Client: The target is adenylate kinase, an enzyme that helps balance the cell's adenine nucleotides. The binder is a 64-residue minibinder. Before we discuss mutations, how does the starting design sit?
Target sequence: MRIILLGPPGSGKGTQAKLLSKKYSIPHIAMGDILREEVAKKTPLGKKVNIYMSKGELVPDEIVIEVLKKRLQEADCVNGFILDGFPRTLNQAKALDNMLNELNLKIDAVIYIDVPDEEIMKRLSLRRTCKVCGRIYNLHYNPPKQDGKCDVCGGELIIRDDDKPEVIKNRLKVYNDQTKPLVNYYETHKLLIRINGVDPIDKVFQQIVKELSLKKKVN
Starting binder sequence: QRESAAREFMLEIVRQFARRYRASPEQQAELLRMAENGNYEDPDWFEIQYRLQQFRQRLERFRQ

Here is the predicted structure of the unmutated complex.
Amino acid sequence: MRIILLGPPGSGKGTQAKLLSKKYSIPHIAMGDILREEVAKKTPLGKKVNIYMSKGELVPDEIVIEVLKKRLQEADCVNGFILDGFPRTLNQAKALDNMLNELNLKIDAVIYIDVPDEEIMKRLSLRRTCKVCGRIYNLHYNPPKQDGKCDVCGGELIIRDDDKPEVIKNRLKVYNDQTKPLVNYYETHKLLIRINGVDPIDKVFQQIVKELSLKKKVN
Amino acid sequence: QRESAAREFMLEIVRQFARRYRASPEQQAELLRMAENGNYEDPDWFEIQYRLQQFRQRLERFRQ
């Protein structure tokens, strides 16, 4: 089973990826992590990635595709994978399709976790992180027992810069501008499964599994 | 732990960037603060790269 996850920041995409990875015994492939691992191992591809990143340039799609192609041929991917963080643009989706076709592979479904911008603002702007141990709280969904204090270590709770409202608004704008053509592309190819991401985590997971079961039945 | 590894990676990229473009101590500190305090989900990794690209473009305009 070969799945792409789409969703805005704060959609719960990473949580669903972990649950799906466990349920289907397939690796969660986060694009940022495999790029970092290539750089850390100082592979030929990792050296190329490091050059672009340290120049403040975006890594070219052809290099990202080469890193991904190498990763997808590892033994843990034989039964499928969950792809996260790529593609992010229409050109990247087309490049991914070409690469998968070279490997005689197809994407089975694209899971779009749909969450309104207002709900994303609420989730991210109320997030608090322990400065000492990194434990995460949400002032609405999972508040600390004492204001400003970590339940585990007593450390100070902070708002990370990327959780400030002005930053969240910009992240959502970039996401929405890039993602609408991508969602349309996968919808046109009859691969898109739209999931209401406002529901609780376990309900969202159950709906994803249900929709994947229905899509496999048709195929 | 995964977030810590991603954060340390981006701090190193920022240090290499700052050396390459001869960022002032103040500019380097600003860039390091940005990287230190980021969230390291996959979108955040590309967001930091986007900000470095904009910073480079500003530096290149001043050097023309």

Consultant: Three helices, with the first and third doing most of the contacting. On helix 1, the binder's F9 and I13 pack on the target's M53, Q16 hydrogen-bonds to N50, and R20 and Y21 reach S54 and K55. R2 forms a salt bridge with D33. In the loop before helix 3, E41 pairs with the target's R127 and D44 with R171. On helix 3, W45 packs on G32 and R36, while R51 pairs with D162 and R56 with E57. All of this is modelled, and so is every change in binding I describe; nothing here has been measured. Each design mutates the reference, meaning the best so far, and replaces it only if predicted to be better.

Client: Take F46Q with L52Y. Does that variant lose or gain affinity relative to the reference?

Consultant: Both old side chains make only slight contact: F46 with the target's L35 and R88, L52 with G56. The variant is predicted to lose affinity, by a large margin. The model finds no dependable placement for it, so there are no new contacts to read. One possible reason is that glutamine gives up the nonpolar surface of phenylalanine.

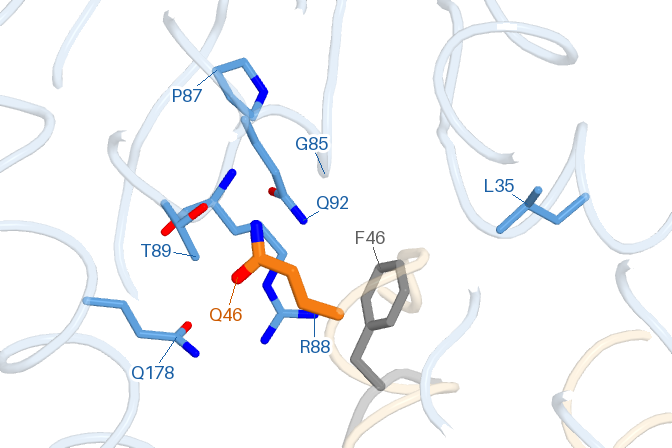
Close-up of F46Q, the variant laid onto the earlier design's pose, with the old side chain gray, the new one orange and target residues including L35, R88 and Q92 blue. Each close-up shows one of several predicted models, with close polar atoms joined by dashes; the text follows the consensus of the predictions, so the two can differ.

Client: Next, M10H, Q49D and L52W together. Does this design retain, exceed or fall short of the reference's binding?

Consultant: M10 brushes the target's M53, Q49 packs on it, and L52 lightly touches G56. The prediction is that it falls short. W52 does pack on M53 and G56, but H10 and D49 hold nothing steadily, and R56 loses its contacts with K55 and E57. The whole pose shifts, perhaps because tryptophan is so much bulkier than leucine.

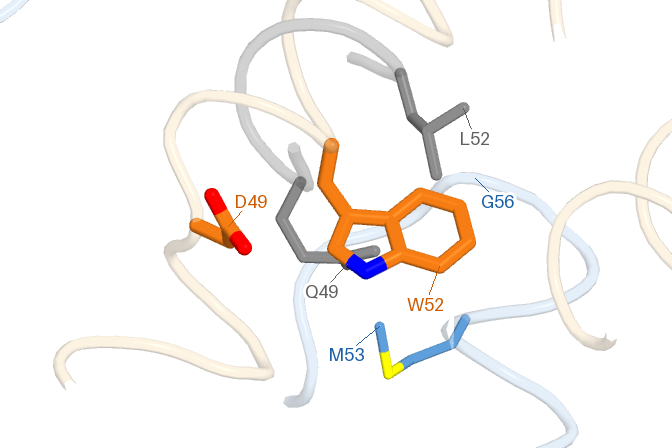
Close-up of Q49D and L52W, the old binder laid onto the new pose, with target residues M53 and G56.

Client: Q16G, E47R and Q53I: a stronger or a weaker candidate?

Consultant: Q16 hydrogen-bonds to the target's N50 and packs on S54; E47 and Q53 make only light contacts, the first with N170 and R171, the second with G56 and L58. Much weaker, the model predicts. I53 packs on L58, but R47 merely grazes R88, and D44 loses its salt bridge with R171. Glycine has no side chain with which to replace Q16's hydrogen bond, a likely part of the loss.

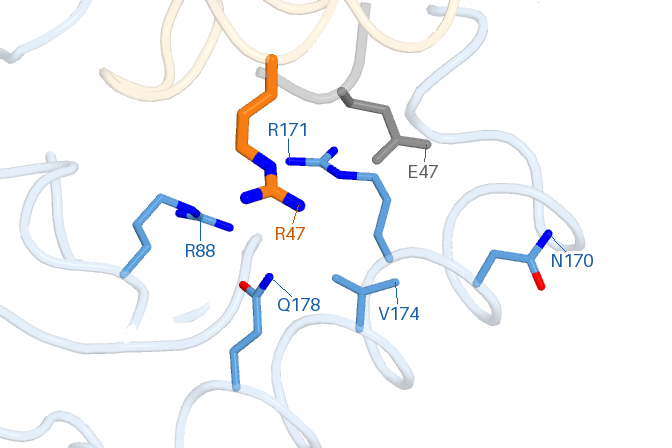
Close-up of E47R, with target residues including R88, N170 and R171.

Client: What is the effect of Q16A plus Q49R on affinity?

Consultant: The mutations replace Q16, with its contacts to N50 and S54, and Q49, which packs on the target's M53. Predicted affinity drops sharply. A16 only skims S54, while R49 packs on L58 instead. Nearby, F17 and R20 lose S54, and Y21 loses its packing on K55. Alanine's side chain cannot hydrogen-bond, which probably contributes.

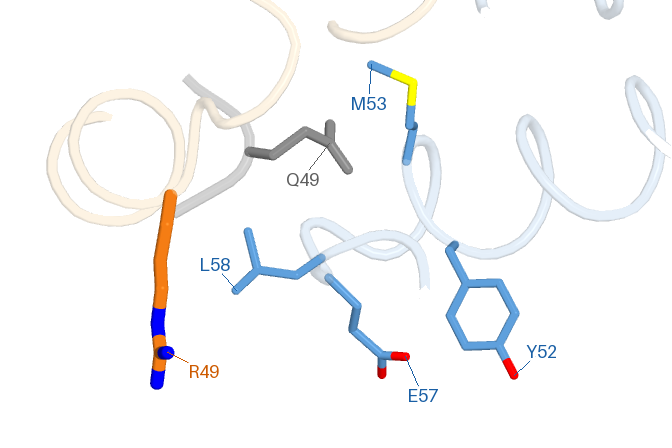
Close-up of Q49R, with target residues Y52, M53, E57 and L58.

Client: Are R2K, I13F and D42V likely to strengthen binding?

Consultant: R2 salt-bridges the target's D33, I13 packs on M53, and D42 hydrogen-bonds to the backbone of M31 and G32, though it lies near the like-charged D84. No, the mutations probably weaken binding, and greatly. The variant has no trustworthy modelled pose. Valine cannot make D42's hydrogen bonds, a plausible factor, but the three changes are not separated.

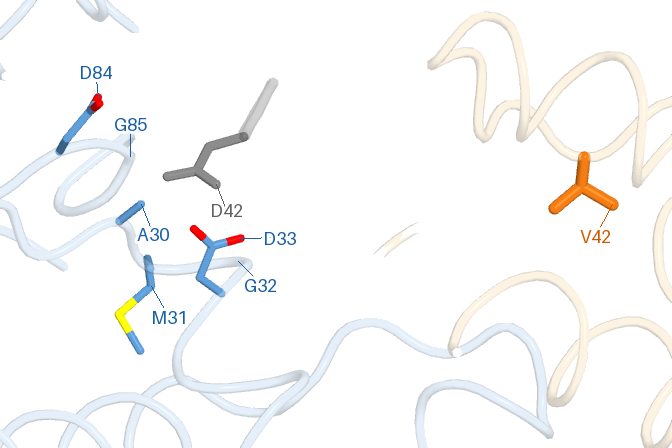
Close-up of D42V, the variant laid onto the earlier design's pose, with target residues including M31, G32 and D84.

Client: Is the F17L, N39Q, R51Y variant a stronger binder?

Consultant: F17 packs on the target's S54, K55 and G56. N39 packs on D162 and bonds to it through its own backbone, and R51 salt-bridges D162. No, it is predicted to be a weaker binder. L17 keeps S54 and K55, and Q39 keeps D162 while adding R127. Y51 hydrogen-bonds to D162, but being neutral it cannot restore the salt bridge, which may matter. The pose also shifts, and D44 swaps R171 for K13.

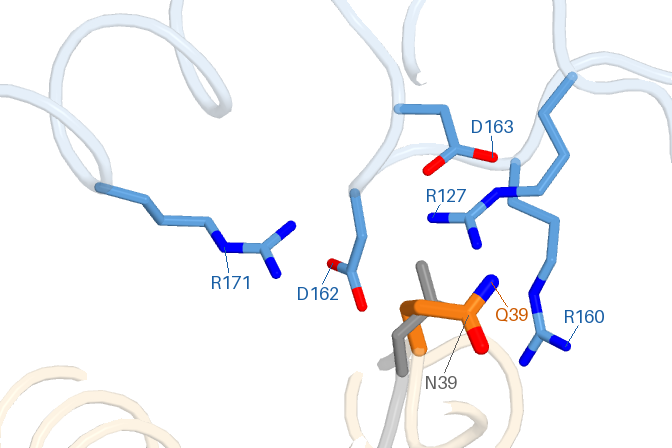
Close-up of N39Q, with target residues including R127, R160 and D162.

Client: F17L again, now with G38H and W45F. Does affinity rise or fall against the reference?

Consultant: F17 has the contacts just described, G38 lightly touches the target's R160 and D162, and W45 packs on G32 and R36. Affinity is predicted to rise, so L17, H38 and F45 all carry forward in a new reference. F45 packs on G32, L35 and V59, H38 packs on D162, and D44 now pairs with R88 instead of R171. Phenylalanine may simply fit better than the larger tryptophan beside L35 and V59, though the gain can't be assigned to one mutation.

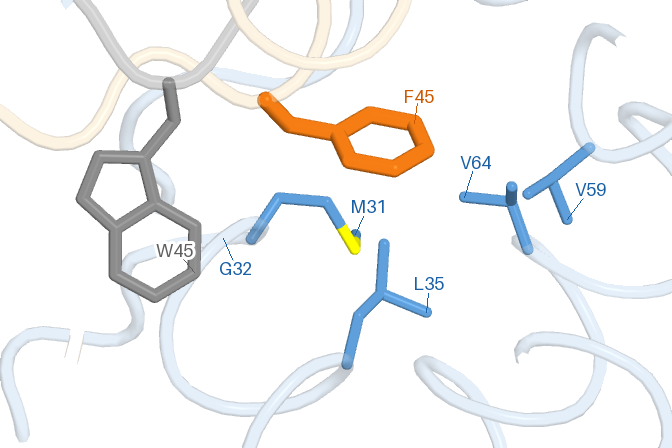
Close-up of W45F, the old binder laid onto the new pose, with target residues including G32, L35 and V59.

Client: On that reference, does A18M, Y21F, F46D retain, exceed or fall short of its binding?

Consultant: A18 touches nothing steadily. Y21 packs on the target's K55 and hydrogen-bonds to its backbone, and F46 now packs on F86, R88 and Q92. The variant is expected to fall short. M18 finds no contact either, and F21 barely meets K55, plausibly because it lacks tyrosine's hydroxyl. D46 gains a salt bridge with R88 but gives up F86 and Q92.

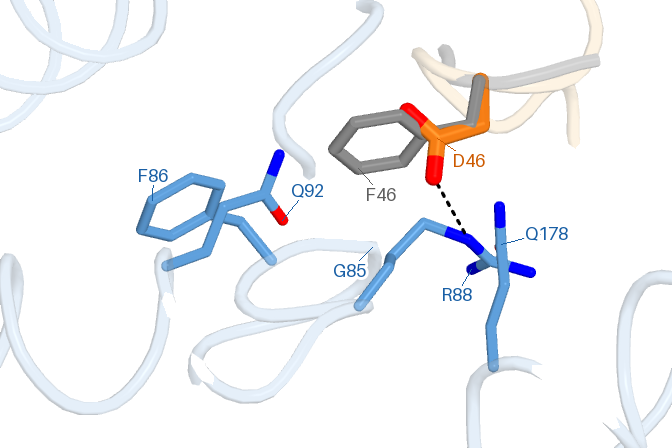
Close-up of F46D, with target residues including F86, R88 and Q92.

Client: Would Q16T with L52K be a stronger or a weaker candidate?

Consultant: Q16 still holds N50 and S54, and L52 now packs on the target's M53. Far weaker, by prediction. No reliable pose emerges, so the new contacts are unknown. Lysine's charge is probably a poor match for the largely nonpolar M53, but Q16T changes at the same time.

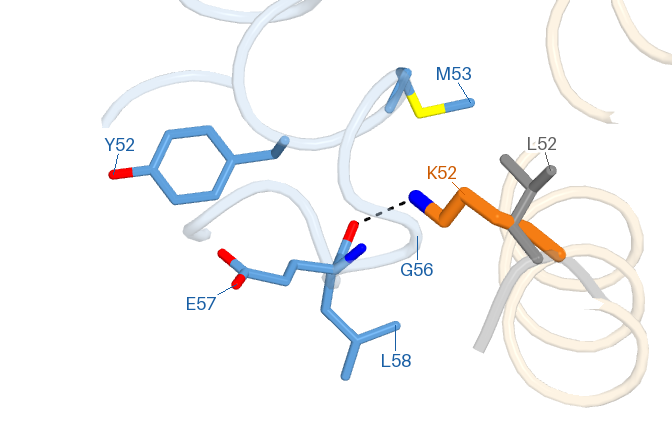
Close-up of L52K, with target residues including M53, G56 and L58.

Client: What do R7E, Y21S and R51Y do to affinity?

Consultant: R7 sits near the like-charged R160 of the target, Y21 holds K55, and R51 salt-bridges D162 with the like-charged R171 nearby. Predicted affinity falls steeply. E7 only grazes R160, S21 contacts nothing, and Y51 packs on and hydrogen-bonds to D162. R2 also loses D33. Serine is probably too small to replace tyrosine at K55.

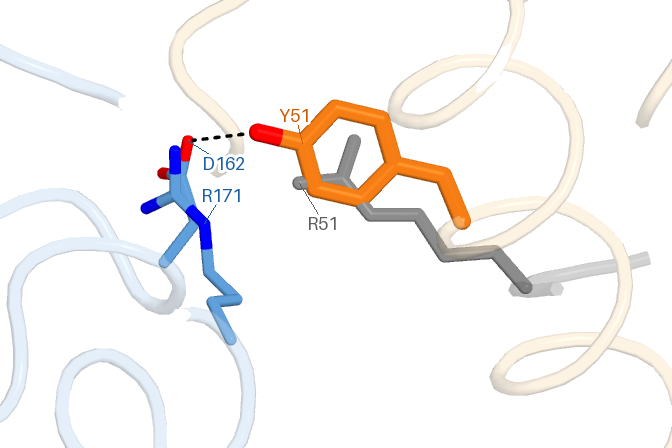
Close-up of R51Y, with target residues D162 and R171.

Client: Is N37D, F45Y, R51Y likely to strengthen binding?

Consultant: N37 packs on and hydrogen-bonds to the target's D161, F45 packs on G32, L35 and V59, and R51 pairs with D162. No, it probably weakens it. D37 gains a salt bridge with R160 but sits by the like-charged D161. Y45 keeps only L35, and Y51 keeps a hydrogen bond to D162. Tyrosine's added hydroxyl may suit the nonpolar surroundings of position 45 less well.

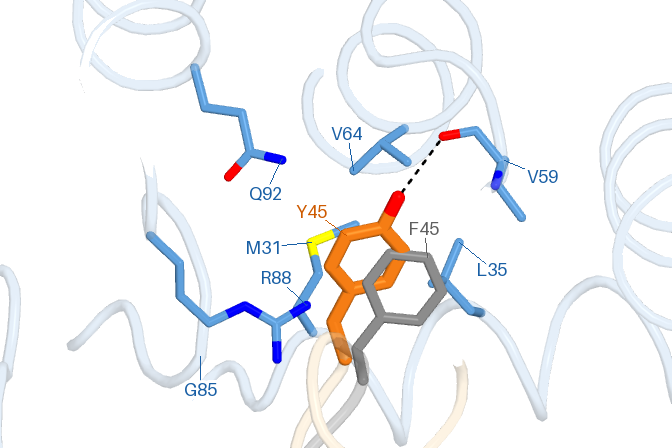
Close-up of F45Y, with target residues including L35, V59 and R88.

Client: R2N, Q16M and E47T: is that a stronger binder?

Consultant: R2 and Q16 have their earlier partners, D33 for the first, N50 and S54 for the second, and E47 now salt-bridges the target's R171. No, a much weaker one is predicted. N2 hydrogen-bonds to D33, M16 just brushes N50, and T47 touches nothing steadily. R20 and Y21 also lose hydrogen bonds to S54 and K55. Uncharged threonine cannot replace the salt bridge to R171, a likely cost.

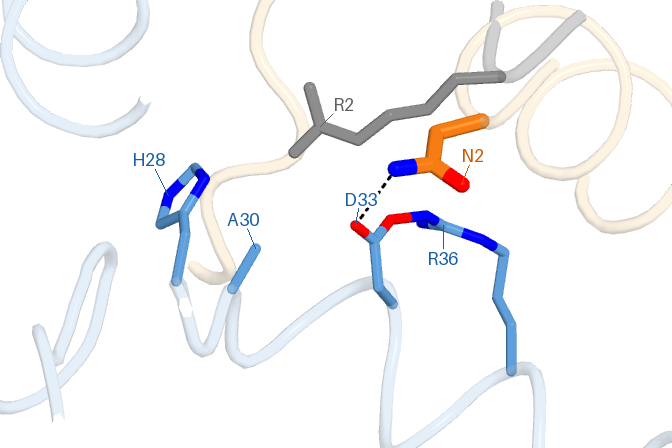
Close-up of R2N, with target residues including D33 and R36.

Client: Does L17F with F45N lose or gain affinity?

Consultant: L17 packs on the target's S54 and K55, F45 on G32, L35 and V59. Neither: predicted binding is about the same, and the reference stays. F17 packs on S54, K55 and G56. N45 hydrogen-bonds to D162, and D42 gains a salt bridge with R171, while Q49 loses contacts with L58 and V59. The new polar contacts may offset the lost nonpolar packing.

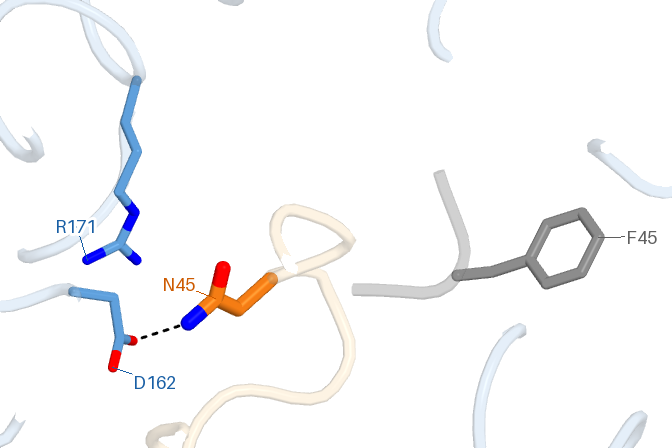
Close-up of F45N, the old binder laid onto the new pose, with target residues D162 and R171.

Client: Does F9M, I13H, Q53T retain, exceed or fall short of the reference?

Consultant: F9 packs on the target's R36, V39 and M53, I13 on M53, and Q53 lightly touches G56 and L58. It is predicted to fall far short. M9 keeps only R36. H13 stays on M53 and hydrogen-bonds to N50, while Q16 loses both N50 and S54. T53 packs on G56, E57 and L58. Polar histidine is probably less suited than isoleucine to M53.

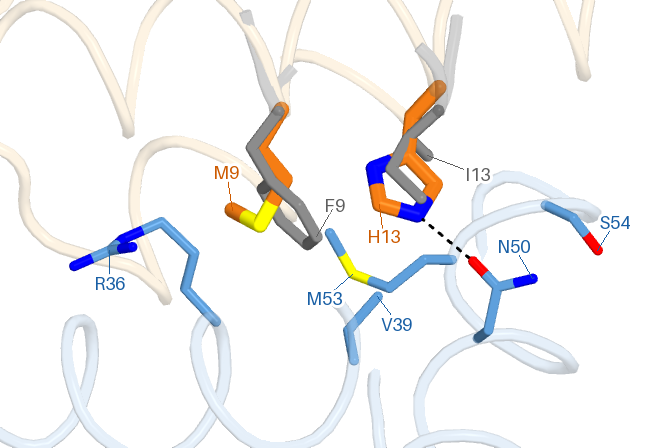
Close-up of F9M and I13H, with target residues including R36, V39, N50 and M53.

Client: And Q16E, N39D, L52K: stronger or weaker?

Consultant: Q16 holds N50 and S54, and L52 packs on M53. N39 packs on the target's R160 and D162 and hydrogen-bonds to D162 and D163. Much weaker, the prediction says, again without a dependable pose. An aspartate at 39 would bring negative charge towards two acidic residues, a plausible penalty among three untested separately.

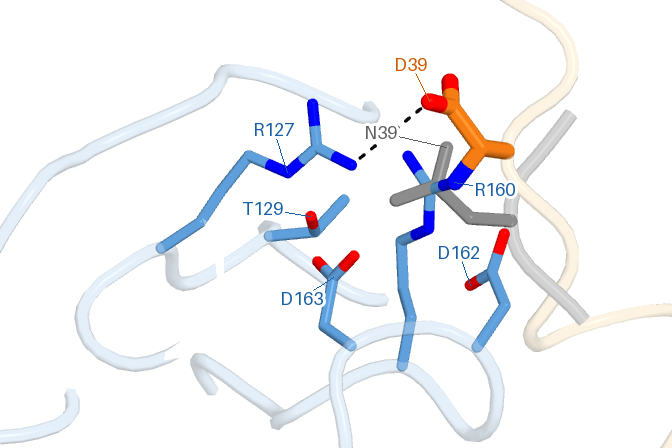
Close-up of N39D, with target residues including R160, D162 and D163.

Client: How do L17S and R51N affect affinity?

Consultant: L17 packs on the target's S54 and K55, and R51 salt-bridges D162. Affinity is predicted to decrease. S17 packs on S54 and hydrogen-bonds to its backbone, but N51 makes no steady contact. Asparagine has no charge with which to keep the salt bridge, which probably hurts.

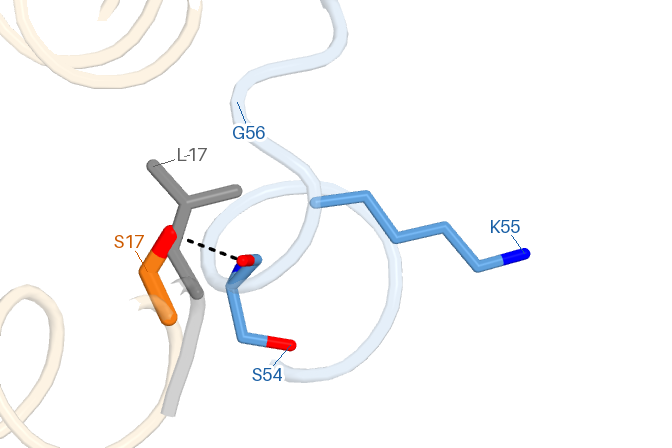
Close-up of L17S, with target residues S54, K55 and G56.

Client: Are R2A and R20K likely to strengthen binding?

Consultant: R2 pairs with the target's D33 near the like-charged R36; R20 hydrogen-bonds to S54 and packs on K55. No, they probably weaken it. A2 barely touches R36, while K20 packs on S54 and K55 without the hydrogen bond. F46 moves from F86 and Q92 to V174 and Q178. Alanine cannot form the salt bridge to D33, a likely contributor.

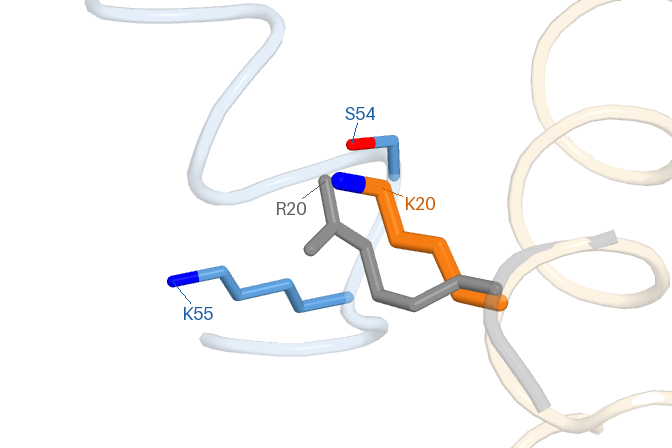
Close-up of R20K, with target residues S54 and K55.

Client: Is the R2E, A6N variant a stronger binder?

Consultant: R2 has the same partners as before, and A6 only brushes the target's R36. Yes, stronger by prediction, so E2 and N6 join the reference. N6 hydrogen-bonds to R36, which may help, yet E2 lies near the like-charged D33. F46 again sits on V174 and Q178, as it did with R2A and R20K, so that move alone doesn't explain the gain. The contacts account for it only in part.

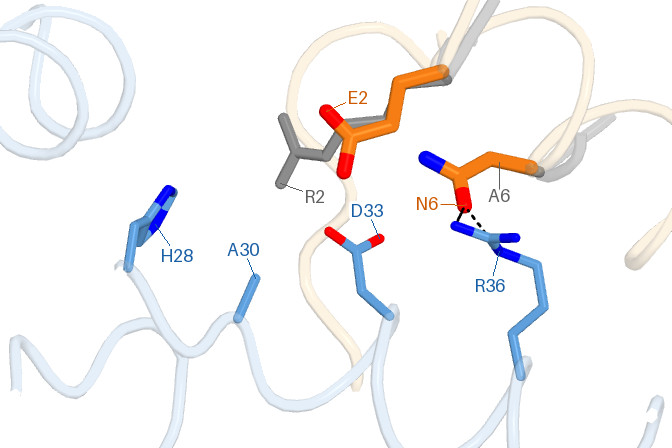
Close-up of R2E and A6N, with target residues including D33 and R36.

Client: Which design is the overall best?

Consultant: This last one, with R2E, A6N, F17L, G38H and W45F relative to the start. It is predicted to bind far better than the starting design.
Final binder sequence: QEESANREFMLEIVRQLARRYRASPEQQAELLRMAENHNYEDPDFFEIQYRLQQFRQRLERFRQ

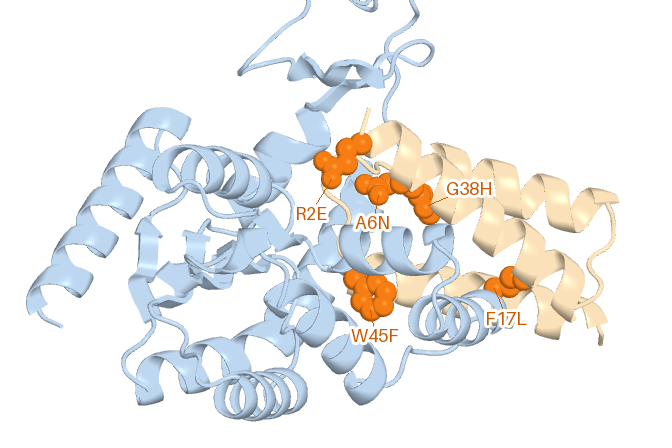
The whole final complex, target pale blue and binder pale orange, with side chains that differ from the start as orange spheres.

Client: So what does this target want from a binder?

Consultant: The predictions favor a nonpolar core around the target's M53, with F9, I13 and L52 on it and F45 reaching L35 and V59. Polar or charged replacements at 13 and 52 appear only in designs that lose, but so do larger aromatics there, so size seems to matter too. Position 45 is more forgiving, since asparagine there, alongside L17F, comes out level.

Beside that core, keep Q16 for N50 and S54: glycine, alanine, threonine, methionine and glutamate all sit in heavily losing designs. Keep Y21 and R20 for K55 and S54. Position 17 accepts leucine or phenylalanine.

Around the target's acidic D161 to D163, asparagine at 37 and 39 and arginine at 51 look best. Avoid aspartate at 39, and be wary of it at 37. E47 suits R171, and an aromatic at 46 is safer than glutamine or aspartate. At the edge, E2 with N6 is favored, so the original salt bridge to D33 is not essential.

Most of these mutations were tried in groups, so treat each position's lesson as a lean, not a proof. Whether any of these designs really binds remains unknown.